# Reshaping a minibinder against a DUF2141 protein

The target is a DUF2141 domain-containing protein from Sphingomonadaceae: MRAIGLCLPLLLSTGAAPLTLPQPLSMALEGLRSAKGQVLICVTRDPDHFPDCSQDPDKRHFAIPASSAPVTLGQLAPGDYAIAIIHDENRNGRLDTFAGIPREGVGFSRNPVLRFGAPSFRSASFTIGGAPVAQDIHLKYFL

The starting design is a 77-residue minibinder: DEEEEEMEELVEELEELFADPEVDIFEAMQALARLLRLVQANPNASPSVVRAARYFHRYWQRNGRRLERRLFRYLDQ

The predicted pose of the binder on its target:
């Protein structure tokens, strides 16, 4: 419960926001191989739908030009979130490969080190609540 | 020749990367991709280099398929 009294109405405009209010999320990209194409972005609260949020009914997903970062990803309700991104350099909407090795780049919030397994939600998760959040995501490429 | 020596160095690098339980998959796969390109371009690559390239490539096929599907589901496969 927020302690808001009538004797302090002007204090609502100062300091950290109450933990129950939505907060802005912004994202910057580093290590893009080129400014070509688009970046496909998945923002999810559900560990069972990370990094692939195609089946998450509450997922937020965006496609932005690769040249347009940094960007705002909107106002998000308090909670734990993770971001997964794909750099679709040629905008063909399909996985391009060499010898079965993907050409598209990927990145994740908090930049976890990947091994022969997908990153866990926990390793990529960050908390929304109390203040704006910015995530600097490093693109990585298999090729 | 210089390309055979480079391929042999990549095989050694891959052996080290794939033995490391803390490997960064992007580093390992970038080395593998480079080796596969050189083997494809060099019909005279030694049998030992070709066998090593096939071994690491099959390792990716066996162990990377689930990761690939989880990362790239938004793209047509």
């Amino acid at each position: 419960m927020r302690a808001i009294g009538l004797c302090l109405p002007l204090l609502l405009s100062t300091g950290a926001a109450p933990l129950t209010l939505p907060q802005p999320l912004s994202m910057a990209l580093e290590g893009l191989r080129s400014a070509k194409g688009q970046v496909l972005i998945c923002v999810t609260r559900d560990p069972d739908h990370f990094p692939d949020c195609s089946q998450d009914p509450d997922k937020r997903h965006f496609a932005i030009p690769a040249s347009s970062a940094p960007v705002t990803l909107g106002q998000l309700a308090p909670g734990d979130y993770a971001i997964a991104i794909i750099h679709d350099e040629n905008r063909n909407g399909r996985l391009d490969t060499f010898a079965g090795i993907p050409r598209e780049g990927v990145g994740f919030s908090r930049n976890p080190v990947l091994r022969f397994g997908a990153p866990s939600f926990r390793s990529a998760s960050f908390t929304i609540g109390g203040a704006p959040v910015a995530q600097d995501i490093h693109l990585k490429y298999f090729l | 020749d210089e390309e055979e020596e480079e391929m042999e160095e990549l095989v050694e690098e891959l052996e080290e990367l794939f033995a490391d339980p803390e490997v960064d998959i992007f580093e390992a796969m970038q080395a593998l991709a480079r080796l596969l390109r050189l083997v494809q371009a060099n019909p005279n690559a030694s049998p030992s280099v070709v066998r090593a390239a096939r071994y690491f490539h099959r390792y990716w096929q066996r162990n990377g398929r689930r990761l690939e599907r989880r990362l790239f589901r938004y793209l047509d496969q």

The site consists mostly of loops, with a few strand residues among them. The binder's helix 2 lies against target F98, I101, L114, F116 and F142. Helix 3 follows the target's A99–P102 stretch and continues toward its A118 and P51. The binder's C-terminal loop then reaches the strands at target L40 and I86.

All structures and binding effects described here are inferred by computation, not observed in experiments.

## 1. A33V/L36F

The A33V/L36F mutant is predicted to bind on par with the starting design. Both replacements enlarge helix 2 side chains. V33 rests against target F98, I101 and L143, which alanine only grazes, and F36 extends from target F98 to A99 and I101. Binder L32 loses its contact with I101, however, so the extra bulk may just redistribute the packing. We keep the starting design.

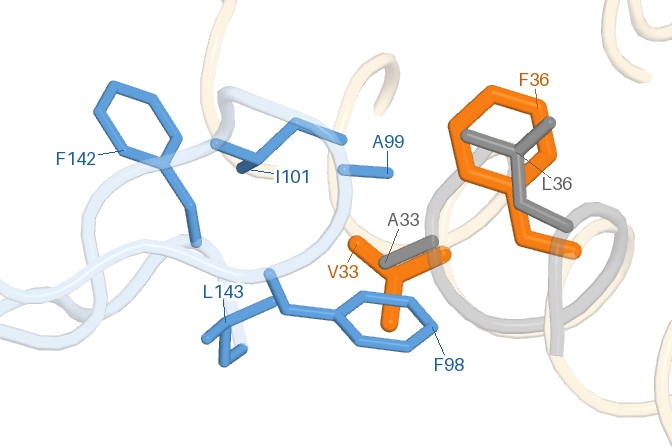
A33V/L36F beside target F98, A99, I101 and L143, with old side chains gray, new ones orange and target residues blue. Throughout, dashed lines are the polar contacts of just the one model drawn; the text counts only contacts that most of the models share.

## 2. L71I/D76E

The predicted affinity conferred by L71I/D76E roughly equals that of the starting design. At the end of helix 3, I71 keeps target F108 and trades target P51 for V106. In the terminal loop, E76 leaves target R94 and only brushes G93 and L95. These shifts seem tolerable, but neither replacement is kept.

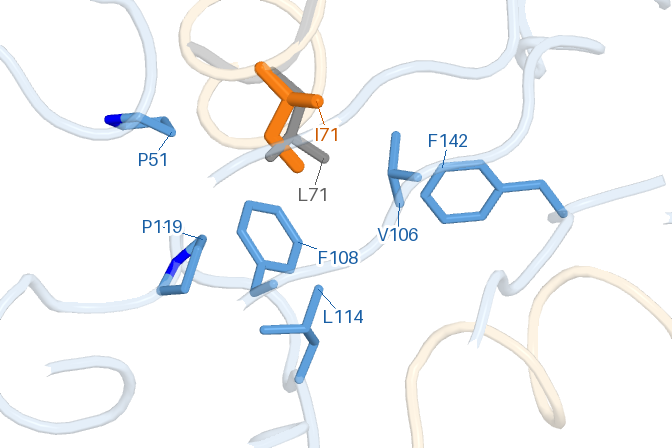
L71I among target P51, V106 and F108.

## 3. M29V

For M29V, the prediction is an improvement. This helix 2 position faces a hydrophobic cluster of target I101, F116 and F142, and valine reaches the same partners as methionine. A compact side chain with less flexibility to lose may fit there more economically. Elsewhere, binder D24 picks up target V113, while binder Q30 loses a backbone hydrogen bond to target F142. This becomes the best design so far.

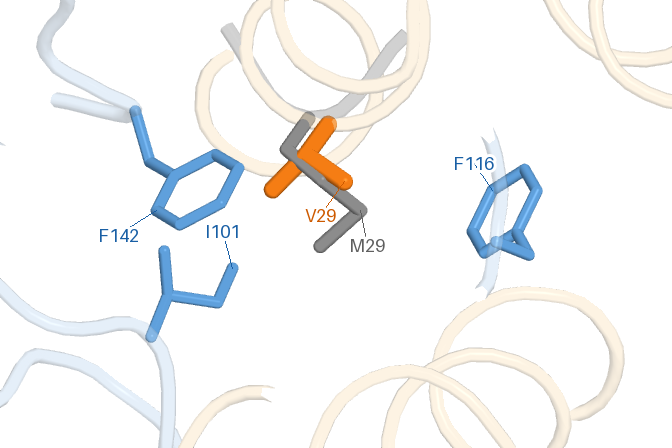
M29V facing target I101, F116 and F142.

## 4. H57Q/Y74L

For H57Q/Y74L, the modelled strength of binding holds about level with the M29V design. On helix 3, Q57 preserves histidine's hydrogen bond to the target A99 backbone, though not its packing. In the terminal loop, L74 gives up tyrosine's hydrogen bond to target H61, stays on target L40 and adds the target's C42 and S54. The gains and losses may cancel, and the pair is set aside.

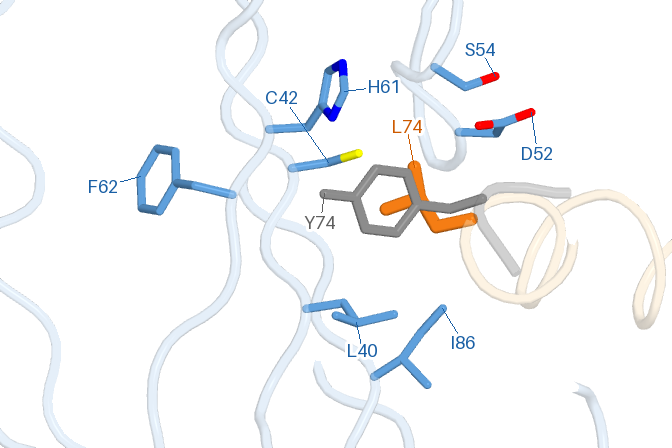
Y74L near target L40, C42, S54 and H61.

## 5. V29R

What V29R is expected to do to binding, relative to the best design so far, is reduce it sharply. The mutant cannot be placed reliably on the target. The likely trouble is a long, charged side chain where valine sits among target I101, F116 and F142, which offer no countercharge. V29 stays.

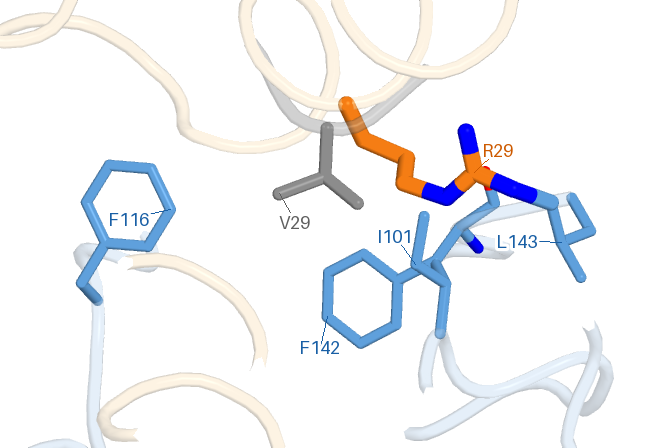
V29R with target I101, F116, F142 and L143.

## 6. A33S/W60M

The A33S/W60M mutant is predicted to bind far more weakly than the best design so far. No dependable model of the complex emerges. On helix 3, W60 hydrogen-bonds to the target G100 backbone and covers target I101, P102 and F142, and methionine has neither its NH nor its broad ring. That is my first suspect, but S33 also puts a hydroxyl beside hydrophobic target residues, and the effects cannot be separated.

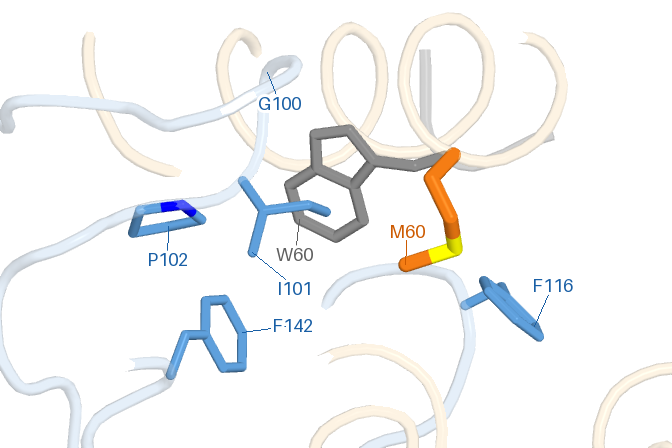
W60M beside target G100, I101, P102 and F142.

## 7. D24A/E68D

The computed affinity conferred by D24A/E68D trails that of the best design so far by a wide margin. In the loop before helix 2, A24 loses aspartate's salt bridge to target K140 and its contact with V113. On helix 3, D68 keeps the charge but, being a methylene shorter, scarcely reaches target L95 and P102, where glutamate lies snugly. Either loss could account for the drop.

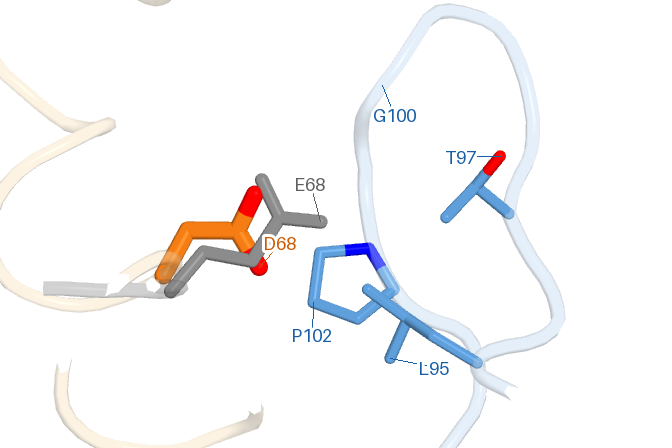
E68D near target L95, G100 and P102.

## 8. Y74M

For Y74M, the prediction is a neutral change. Methionine leaves tyrosine's partners, target L40 and H61, for the target's strand residues C42 and I86. The new hydrophobic contact apparently compensates for the lost packing and hydrogen bond, and no more. The M29V design remains the best so far.

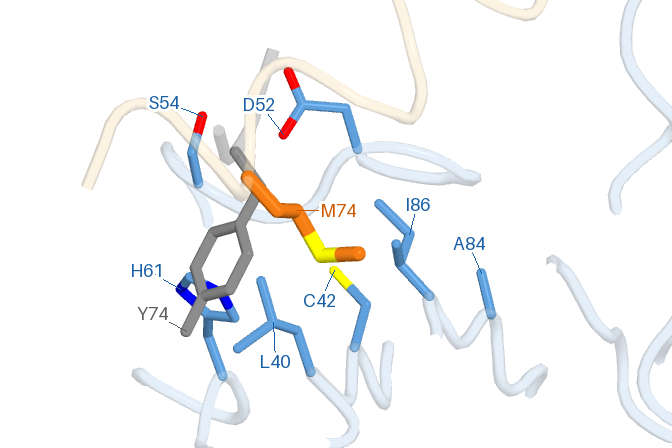
Y74M among target L40, C42, H61 and I86.

## 9. I25E/A33R

For I25E/A33R, the predicted strength of binding shrinks drastically. The binder's placement becomes uncertain, so we can reason only from the old contacts. At the start of helix 2, I25 nestles among target L114, R115, F116 and F142, while binder A33 sits near target F98, I101 and L143. Both replacements bring charge to largely nonpolar surfaces, probably at a high cost in desolvation.

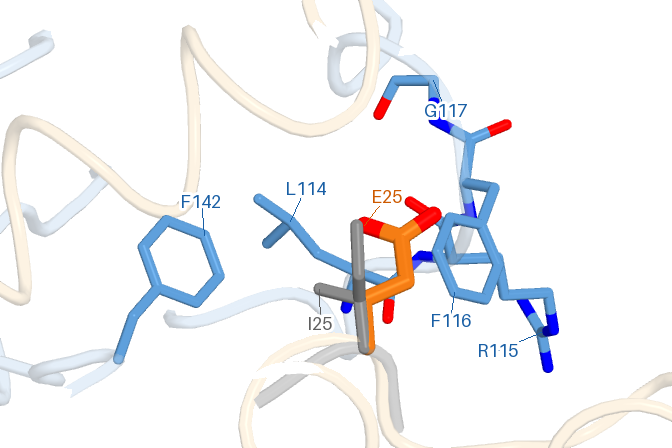
I25E laid onto the earlier design's pose, beside target L114, R115, F116 and F142.

## 10. Q30E/R37E

The expected effect of Q30E/R37E is to reduce binding greatly relative to the best design so far. On helix 2, R37 sits near target R103, so reversing its charge looks attractive, yet E37 forms no salt bridge and simply stays on target F98. Meanwhile E30 loses glutamine's packing against target F142 and its hydrogen bond to the Y141 backbone. A carboxylate cannot donate such a bond, which may explain part of the loss.

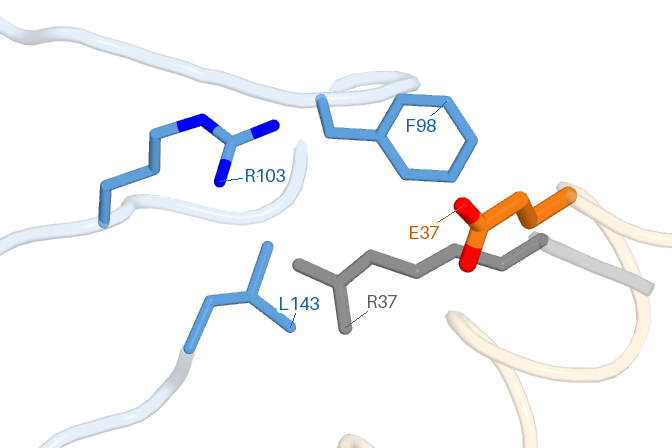
R37E near target F98, R103 and L143.

## 11. I25V/N63I

The I25V/N63I mutant is predicted to bind more strongly than the best design so far. V25 retains isoleucine's packing partners and its backbone hydrogen bond to target L114. On helix 3, I63 touches target F116 more lightly than asparagine does, while binder W60 gains contact with that ring. A more hydrophobic setting for F116 may help, but the contacts do not clearly explain the gain. Both replacements are carried forward with M29V.

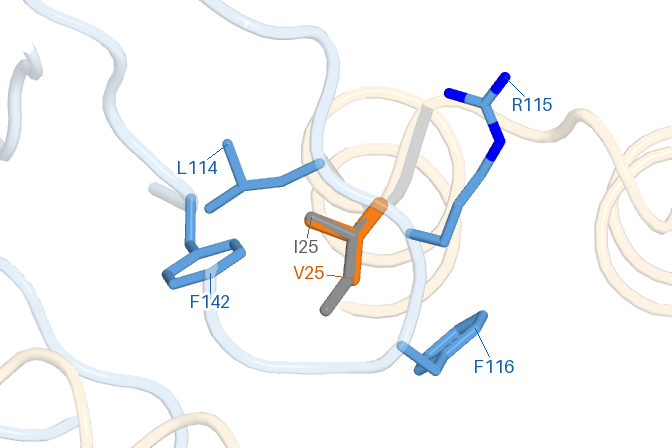
I25V against target L114, R115, F116 and F142.

## 12. V23A

The predicted affinity conferred by V23A trails that of the new best design so far. From the loop before helix 2, valine leans on target F116, whereas alanine only skims target L114 and R115. Binder Y59 and W60 also lose touch with F116, suggesting that V23 helps hold together a pocket around the ring. Valine stays.

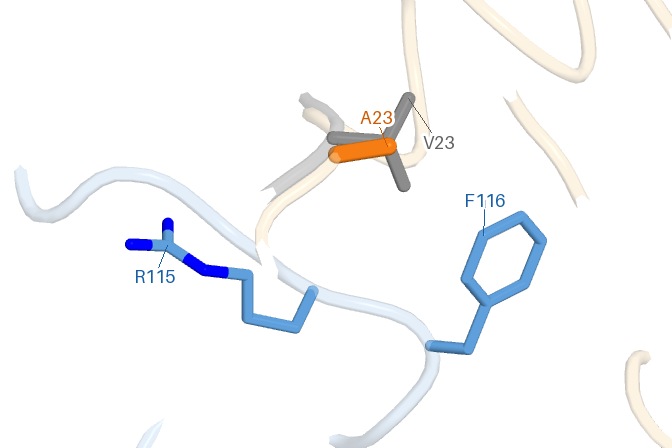
V23A beside target R115 and F116.

## 13. L32V/I63Q

For L32V/I63Q, the prediction is a large setback. On helix 2, the shorter V32 nearly loses leucine's contact with target I101. Q63 meets target F116 more fully than isoleucine does, but binder W60 slips off F116 and binder L67 off target A118. Looser packing and a polar amide beside the ring could both contribute.

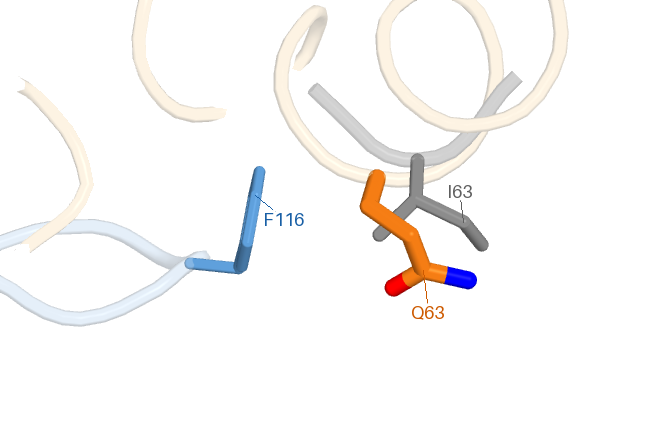
I63Q next to target F116.

## 14. Q30E/F72N

For Q30E/F72N, the modelled strength of binding falls steeply. In the terminal loop, F72 fills a broad patch including target I86, L95, P102 and V106, and asparagine offers only a hydrogen bond to the L95 backbone in exchange. E30 again loses the bond to target Y141. Both mutants containing Q30E fare badly, but neither isolates it.

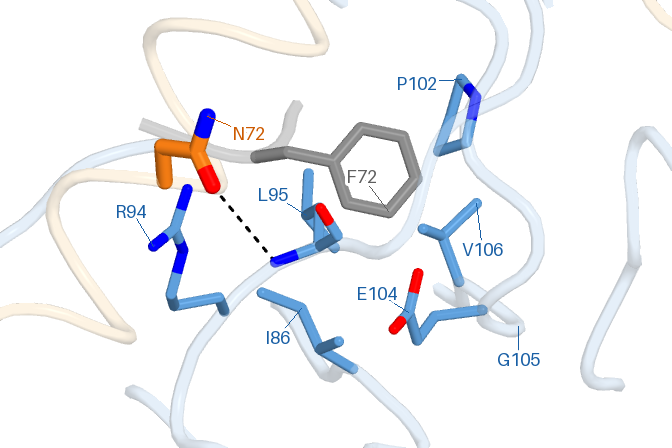
F72N among target I86, L95, P102 and V106.

## 15. E22P/R70D

What E22P/R70D is expected to do is weaken binding severely relative to the best design so far. Proline in the loop before helix 2 removes E22's salt bridge and backbone hydrogen bond with target R115. On helix 3, D70 loses arginine's hydrogen bond to the target F50 backbone and hardly reaches target P51 and A118. The binder seems to loosen at two separate edges of the site.

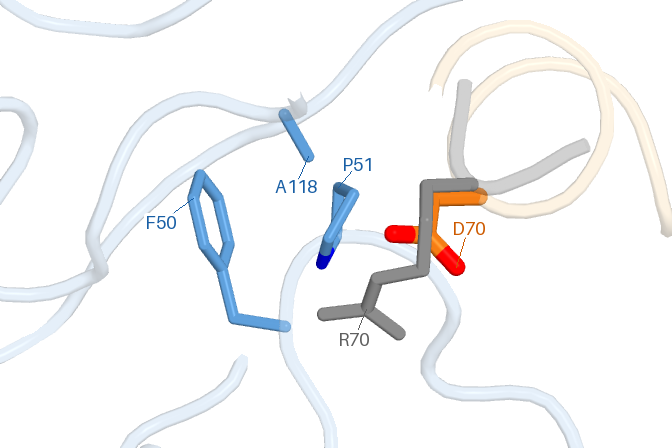
R70D near target F50, P51 and A118.

## 16. R73G/Y74M

The R73G/Y74M mutant is expected to bind more strongly than the best design so far. In the terminal loop, G73 gives up a salt bridge to target D52. M74 loses tyrosine's hydrogen bond to target H61, but keeps the target's L40 and I86 and adds its I41 and C42. Since Y74M alone is predicted to be neutral in an earlier background, glycine may give the loop the freedom to seat methionine against the strands, although R73G is untested alone. Both replacements are kept.

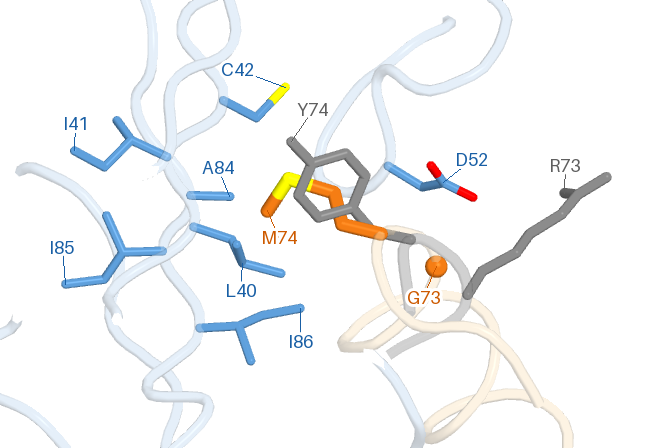
R73G/Y74M beside target L40, I41, C42, D52 and I86.

## The final design and what the target favors

The best design overall is I25V/M29V/N63I/R73G/Y74M, which has a confidently modelled interface and is predicted to bind far better than the start: DEEEEEMEELVEELEELFADPEVDVFEAVQALARLLRLVQANPNASPSVVRAARYFHRYWQRIGRRLERRLFGMLDQ

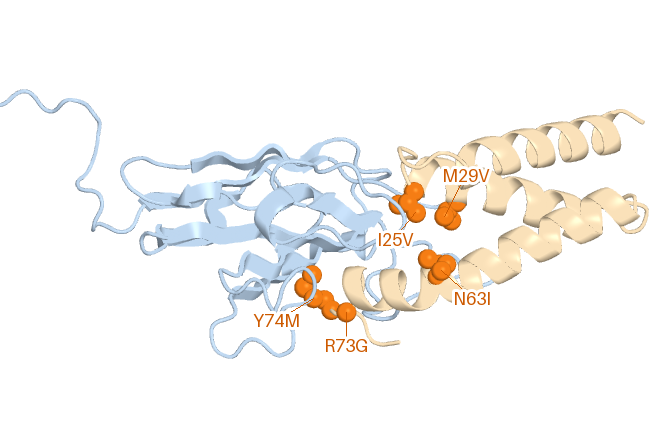
The final complex, with the target pale blue, the binder pale orange and side chains that differ from the start as orange spheres.

The predictions favor compact hydrophobic residues against target I101, L114, F116 and F142. Valine suits binder positions 25 and 29, supported by V23, L32 and I63, while added bulk at 33 and 36 brings no evident gain. The better designs keep aromatic W60 and F72, and a flexible G73–M74 pair suits the target's strands.

Around this core, they favor polar side chains with the right reach and chemistry. Binder E22 and D24 pair with target R115 and K140, binder Q30 and R70 hydrogen-bond to the target backbone, and binder E68 spans target L95 and P102.

The predictions argue most directly against arginine at binder position 29 and against trimming V23. On the less certain evidence of paired replacements, they also disfavor charge at binder positions 25 and 33, shortening L32 or E68, removing the aromatic rings at 60 and 72, and disrupting those polar contacts.